# Side-chain changes in an antibody Fv modelled against NapD

The target is NapD, a bacterial chaperone. The site lies mainly on its beta strands, with adjoining loop and helix residues at the edges. The binder is an antibody Fv made of a heavy and a light variable domain.

Target sequence: MAIAGLLVHTLEEHLEDVEKQIKGMPEMTTYGKHQDQYVVVVAEAPSDQMEERVDHIKELEGVLTIYTTYVTIEDEI

Starting design: VH: EVQLVESGAEVKKPGASVKVSCKASGYTKTIELTTWVRQAPGQGLEWMGWIFAQLGATNYAQRLQGRVTMTTDTSTSTAYMELRSLRSDDTAVYYCARLLFILIGGRYTEVLPWGQGTLVTVSS VL: DIQMTQSPSSLSASVGDRVTITCRASQSIGNRLNWYQQKPGKAPKLLISAASTLQSGVPSRFSGSGSGTDFTLTISSLQPDDFATYYCQQDDDPPYTFGQGTKLEIK

Co-folded model of the target and the binder:
């Protein structure tokens, strides 16, 4: 399993709708907004599936880019 | 076990600034979202904002926008909250709470330790 | 801002009682509702997240339910250690507002 922080950059008029859709994704937890143009998200998924799961967000209407940071998995087996 | 220790109580005059620190011990190399909450004497809890250190992202309560700055120093595992232009109604206990994701038994576990609180008294 | 209204503001109960505290959000927040316990002079302690998820180390007599706008914290058999003030908090949309609190006292 991996955990990633995401800044989901959206068109301003799509920010609320994008956040709502991400809230419906079981692997994603939202933490509100940054600068009224980014949805702040933490994703937990198998390491080999993380890119695919993040790519589903990129497909949402109004998503421009996603900035991703992976937490170093310390003490992972 | 993760423990948070906040800086000591402060007495300030109106117009001054205060910077409260919140040092984590234990697991510190995970996603951290640090939240600051204050509580005026005899009152309920007020959310002030958060900083998501790894993303460089912040969100501040609208009524504090322009007066508050939240930062982190990852080398010392310390979060900071600075409140400027203090007023008497800023007298409160200031708490930090840090949302951490710690790997236990092959799964990430959310842990939300709180600091012990820092009393800031603003009086003339 | 999402307003959170707790009921009751205070109550007295005896050890062994079943206690119910409610929280109403001014708009739907899905399941993004947390419950905290706070004792005098101490920091709040998270009891329940996501409306119903019991936190590690929290006794099983505590439970949470609800979704949308109406939420309930239940203590199935009150113990002496449970006398405290309880807060709900939404984390659906910043500012992550708290309810005004419910003070639980021993009768």
């Amino acid at each position: 399993m991996a955990i990633a922080g995401l800044l989901v950059h959206t068109l301003e008029e799509h920010l609320e709708d994008v956040e709502k859709q991400i809230k419906g994704m079981p692997e994603m937890t939202t933490y509100g907004k940054h600068q009224d143009q980014y949805v702040v998200v933490v994703a937990e998924a198998p390491s080999d599936q993380m890119e695919e799961r993040v790519d589903h967000i990129k497909e949402l209407e109004g998503v421009l880019t996603i900035y991703t940071t992976y937490v170093t998995i310390e003490d992972e087996i | 076990e993760v423990q948070l220790v906040e800086s000591g109580a402060e007495v300030k005059k109106p117009g001054a600034s205060v910077k409260v620190s919140c040092k984590a011990s234990g697991y510190t190399k995970t996603i951290e979202l640090t939240t600051w909450v204050r509580q005026a004497p005899g009152q309920g809890l007020e959310w002030m904002g958060w900083i998501f250190a790894q993303l460089g992202a912040t969100n501040y309560a609208q009524r504090l926008q322009g007066r508050v700055t939240m930062t982190t120093d990852t080398s010392t595992s310390t979060a900071y909250m600075e409140l400027r232009s203090l007023r008497s109604d800023d007298t409160a206990v200031y708490y930090c709470a840090r949302l951490l994701f710690i790997l236990i038994g092959g799964r990430y576990t959310e842990v939300l330790p709180w600091g012990q609180g820092t009393l800031v008294t603003v009086s003339s | 801002d999402i307003q959170m209204t707790q009921s009751p503001s205070s109550l007295s109960a005896s050890v062994g009682d079943r206690v119910t505290i409610t929280c109403r959000a001014s708009q739907s927040i899905g399941n993004r509702l947390n419950w905290y316990q706070q004792k005098p002079g101490k920091a709040p302690k998270l009891l329940i997240s996501a409306a119903s998820t019991l936190q590690s180390g929290v006794p099983s007599r505590f439970s949470g339910s609800g979704s949308g706008t109406d939420f309930t914290l239940t203590i199935s058999s009150l113990q002496p250690d449970d006398f405290a003030t309880y807060y709900c908090q939404q984390d659906d949309d910043p500012p992550y507002t708290f309810g005004q609190g419910t003070k639980l006292e021993i009768k």

All structures, and every gain, loss or tie described here, are computed estimates rather than measurements. Each step makes one change to the template, the best design so far. Binder residues are labelled heavy or light and numbered sequentially along each chain, not by an antibody scheme; all other residues belong to NapD.

## Heavy I102P

Heavy I102P, in CDR-H3, is level with the template by the score. The isoleucine has no consistent contact with NapD, and proline only grazes Ile3, while heavy Tyr108 loses its contact with Ala2. The loop appears to tolerate proline's restricted backbone without profiting from it, and the change is not kept.

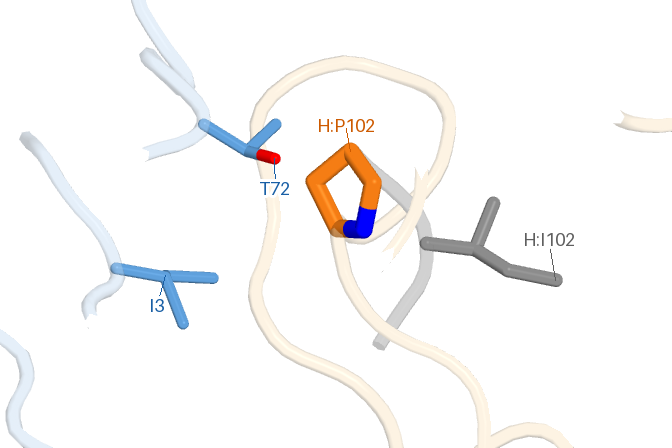
Heavy I102P near NapD Ile3 and Thr72, with the old side chain in gray, the new one in orange and target residues in blue. Only one of the repeated predictions is pictured each time, with dashes for its possible hydrogen bonds; the text follows the consensus of the predictions, so the two can differ.

## Heavy T109S

Heavy T109S leaves the score essentially unchanged. Neither threonine nor serine at this CDR-H3 position holds a contact with NapD, so removing a methyl group probably matters little. Threonine stays.

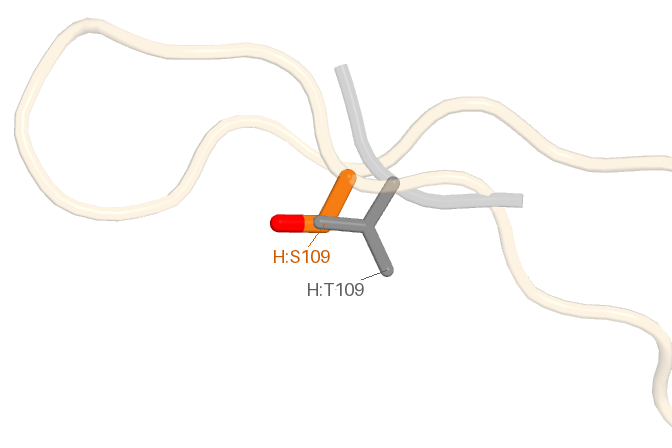
Heavy T109S, with no target residue close enough to be drawn.

## Heavy F101L

Heavy F101L is inferior by the score and is rejected. Phenylalanine in CDR-H3 rests against both Ile3 and Val42, whereas leucine retains only Ile3. Heavy Ile31 also loses Ala4, and heavy Tyr108 loses Ala2. Leucine is hydrophobic too, but seems too small to span this nonpolar patch on the strands.

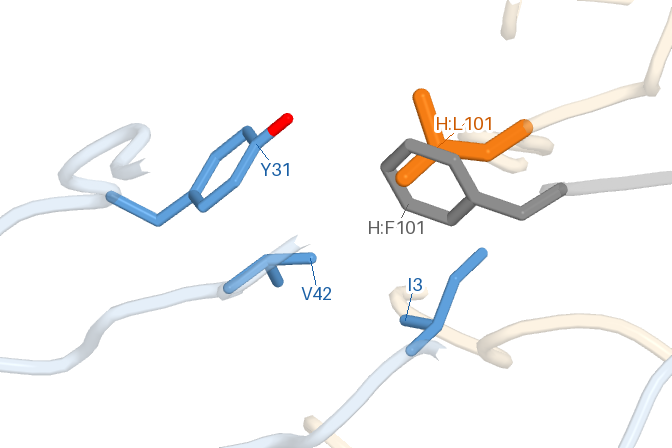
Heavy F101L with NapD Ile3, Tyr31 and Val42.

## Heavy F52L

With heavy F52L, in CDR-H2, the score marks the design as inferior. The phenylalanine ring covers Val40 and Val42; leucine merely brushes Val40. A hydrogen bond from light Arg32 to Thr30 also disappears. The likely cost is poorer coverage of the exposed valines, and phenylalanine is retained.

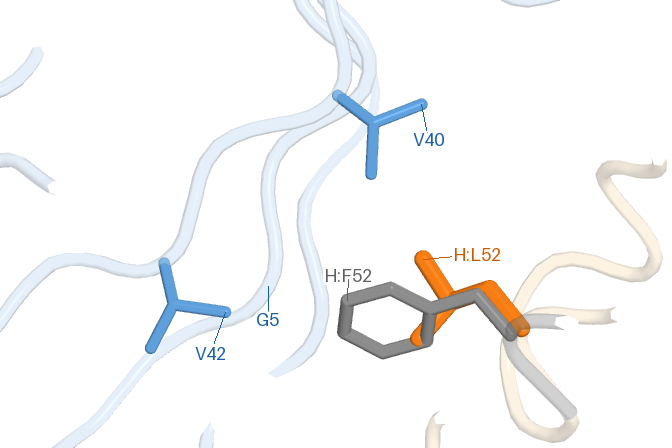
Heavy F52L with NapD Gly5, Val40 and Val42.

## Heavy T58Q

Heavy T58Q ties with the template. Both residues hydrogen-bond to His34 through their own CDR-H2 backbone, which may explain why the side chain makes little difference. The contact between heavy Tyr108 and Ala2 lapses again without evident cost. The change is dropped.

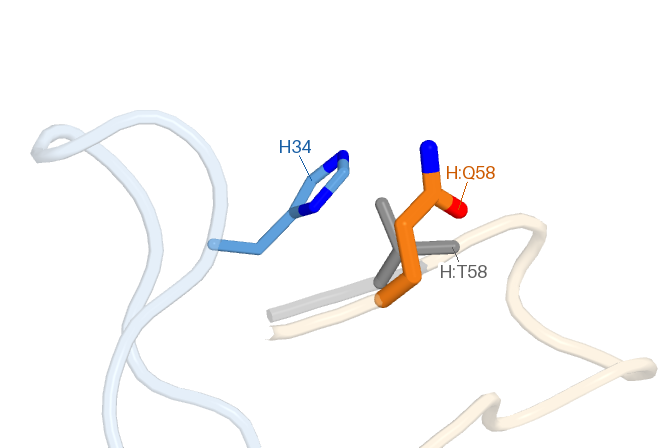
Heavy T58Q with NapD His34.

## Heavy Y108L

Heavy Y108L is neither superior nor inferior by the score. Tyrosine in CDR-H3 lies against Ala2, Ile3 and Glu44, while leucine keeps only Ile3. That nonpolar contact may be enough here, suggesting that not every aromatic ring at the interface is equally valuable. The template keeps tyrosine.

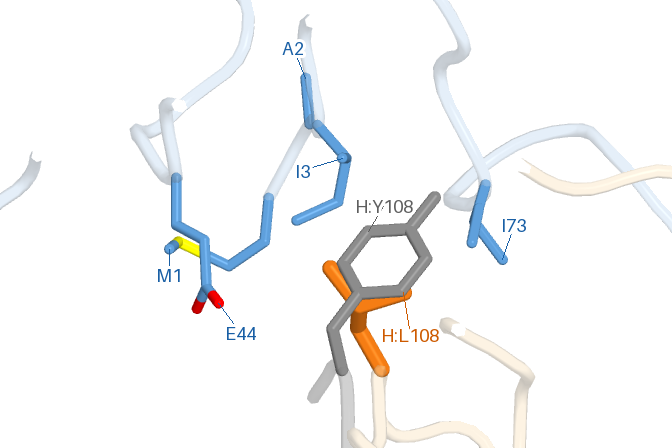
Heavy Y108L with NapD Met1, Ala2, Ile3, Glu44 and Ile73.

## Light R32H

Light R32H, in CDR-L1, gives an inferior design by the score. Arginine hydrogen-bonds to both the backbone and the side chain of Thr30. Histidine loses these bonds and makes only slight contact with Lys23. It probably lacks the reach and the multiple donors of arginine, which remains in place.

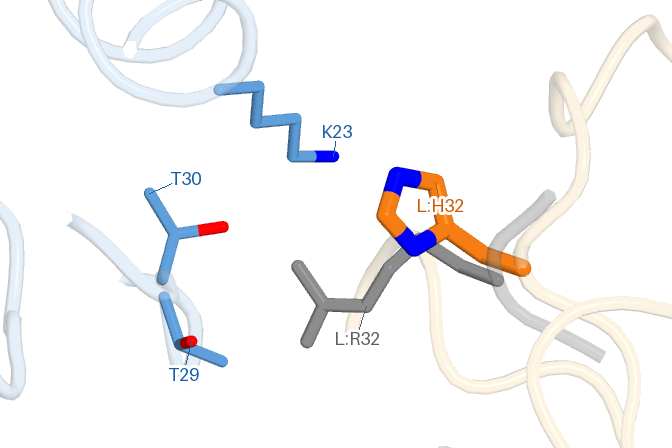
Light R32H with NapD Lys23, Thr29 and Thr30.

## Heavy L55K

Heavy L55K is far inferior by the score and is discarded. Leucine in CDR-H2 nestles against Gly5, Leu6, Leu7 and Thr69. The lysine variant cannot be placed reliably on NapD, so its contacts are unknown. A plausible cause is the cost of burying a charge against a largely nonpolar surface.

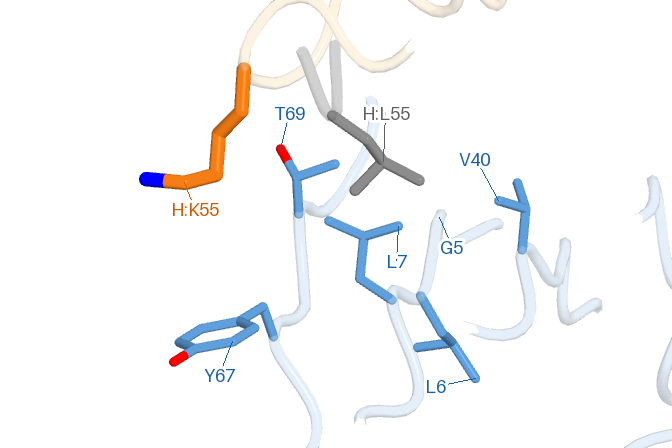
Heavy L55K, laid onto the earlier design's pose, with NapD Gly5, Leu6, Leu7, Val40, Tyr67 and Thr69.

## Heavy K29R

For heavy K29R, in CDR-H1, the score shows no real difference. Lysine skims Val71, Thr72 and Glu74, and arginine forms a salt bridge with Glu74. An ion pair at the rim may gain little because water competes for both charges. Lysine stays.

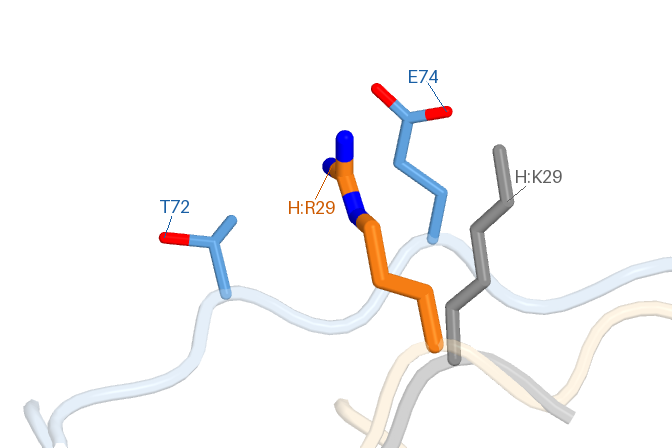
Heavy K29R with NapD Thr72 and Glu74.

## Heavy I31L

Heavy I31L is superior by the score and becomes the template. Isoleucine in CDR-H1 contacts Ile3, Ala4 and Val71, whereas leucine holds only Val71. Elsewhere, heavy Phe101 gains Tyr31 and heavy Leu103 gains Ile73, while heavy Tyr108 loses Ala2 and light Tyr96 loses its hydrogen bond to the Gly32 backbone.

The residue's own contacts do not explain the gain. Moving the branch point one carbon away from the backbone may let CDR-H3 settle more favorably on the target.

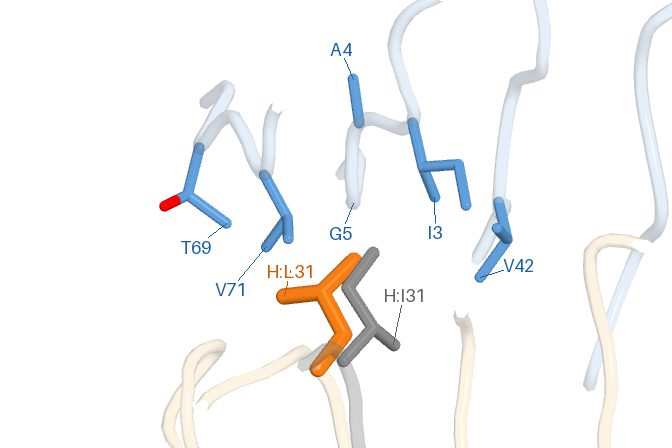
Heavy I31L with NapD Ile3, Ala4, Gly5, Val42, Thr69 and Val71.

## Light D92E

Light D92E, in CDR-L3, scores on a par with the new template. Aspartate and glutamate each form a salt bridge with Lys23 and hydrogen-bond to it through their own backbone. The longer glutamate also leans against the lysine, to no clear benefit. Either acid appears to serve, and aspartate is retained.

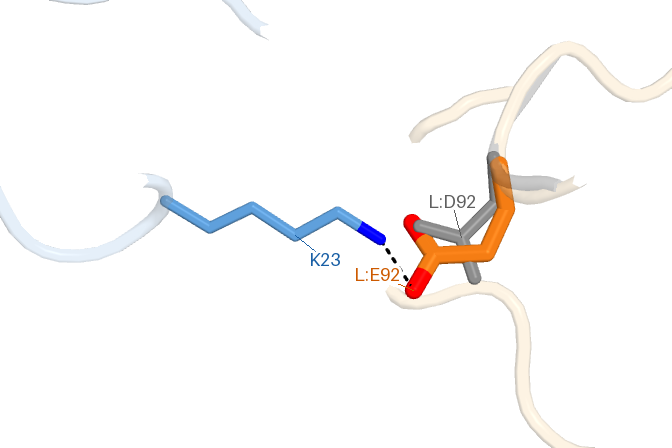
Light D92E with NapD Lys23.

## Heavy L103H

Heavy L103H has a neutral effect on the score. Leucine in CDR-H3 meets Met1, Ile3 and Ile73; the more polar histidine gives these up for glancing contacts with Glu74 and Glu76. These contacts near the target's chain ends may be too flexible to contribute much. The change is not adopted.

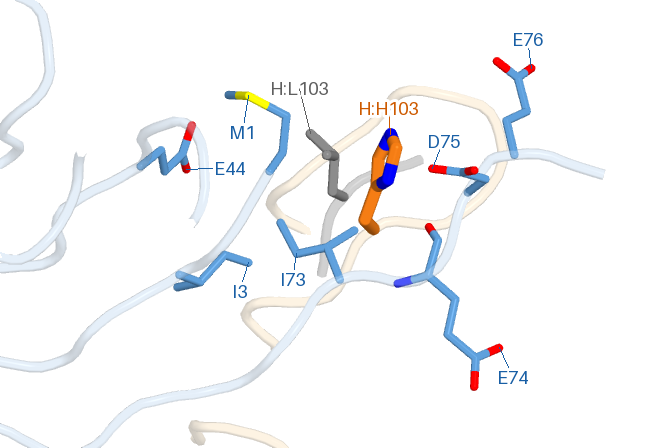
Heavy L103H with NapD Met1, Ile3, Glu44, Ile73, Glu74, Asp75 and Glu76.

## Heavy G106T

Heavy G106T matches the template by the score. Glycine in CDR-H3 has no lasting contact, threonine just reaches Met1, and neighboring heavy Arg107 comes to rest on that methionine. Added contact with the target's N-terminus seems to be worth little, and glycine stays.

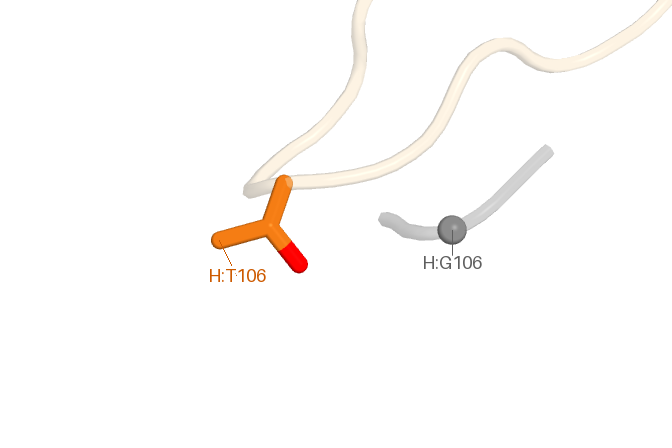
Heavy G106T, with the old binder laid onto the new pose and no target residue close enough to be drawn.

## Heavy N59Y

Heavy N59Y proves inferior by the score. Asparagine in CDR-H2 hydrogen-bonds to the backbone of Lys33. Tyrosine lies against Lys33 instead, and heavy Phe52 gains contact with Tyr31. The extra packing apparently fails to compensate for the lost bond to the strand, so asparagine is kept.

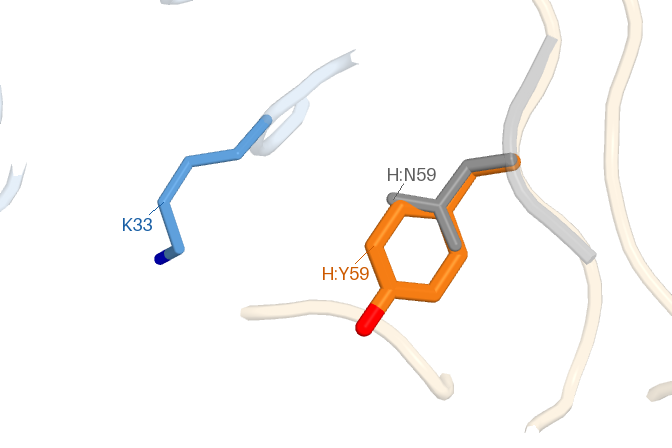
Heavy N59Y with NapD Lys33.

## Heavy L33I

Heavy L33I, in CDR-H1, is superior by the score and is carried forward. Leucine touches Tyr31 in the starting design but has no stable target contact in the current template; isoleucine restores that contact. Heavy Leu31 also gains Ile3, heavy Tyr108 regains Ala2, and heavy Arg107 forms a salt bridge with Glu44. The beta-branched side chain may fit the tyrosine ring better and help seat the neighboring loops, though these effects cannot be separated.

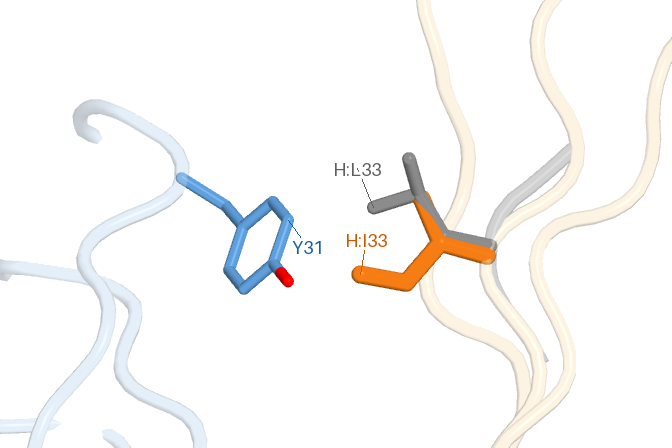
Heavy L33I with NapD Tyr31.

## Final design

The best design carries heavy I31L and heavy L33I. By the score it is far superior to the starting design, and its interface is predicted with confidence.

Final sequence: VH: EVQLVESGAEVKKPGASVKVSCKASGYTKTLEITTWVRQAPGQGLEWMGWIFAQLGATNYAQRLQGRVTMTTDTSTSTAYMELRSLRSDDTAVYYCARLLFILIGGRYTEVLPWGQGTLVTVSS VL: DIQMTQSPSSLSASVGDRVTITCRASQSIGNRLNWYQQKPGKAPKLLISAASTLQSGVPSRFSGSGSGTDFTLTISSLQPDDFATYYCQQDDDPPYTFGQGTKLEIK

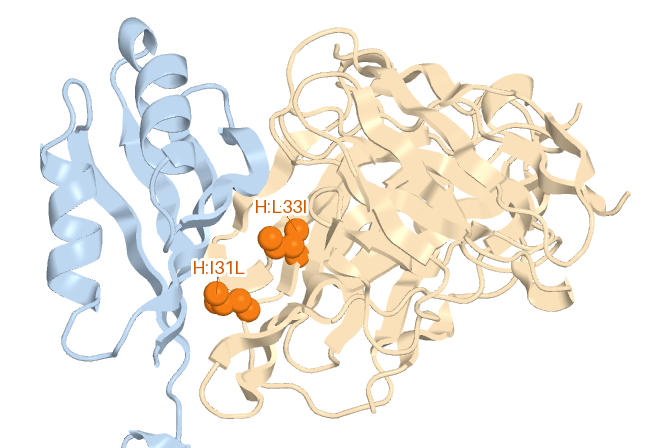
The whole final complex, with NapD in pale blue, the binder in pale orange and side chains that differ from the start as orange spheres.

## What NapD wants from a binder

The predictions favor close hydrophobic coverage of the strands. Heavy Phe52 covers Val40 and Val42, and heavy Phe101 spans Ile3, Tyr31 and Val42; both do better than leucine. Heavy Leu55 suits the surface from Gly5 to Leu7. In CDR-H1, shape matters even between isomers: leucine is favored at heavy 31, over Ile3, Ala4, Val42 and Val71, and isoleucine at heavy 33, against Tyr31.

They also favor hydrogen bonds along the strand from Thr30 to His34, notably from light Arg32 and heavy Asn59. Heavy Trp50 and light Tyr96 bond to the same stretch in the model, but are not varied. Either acid at light 92 pairs with Lys23, and the changes tried at heavy 29, 58, 102, 103, 106, 108 and 109 make little difference.

The changes to avoid are lysine at heavy 55 above all, then leucine in place of either central phenylalanine, and rings that give up the hydrogen bonds at light 32 or heavy 59.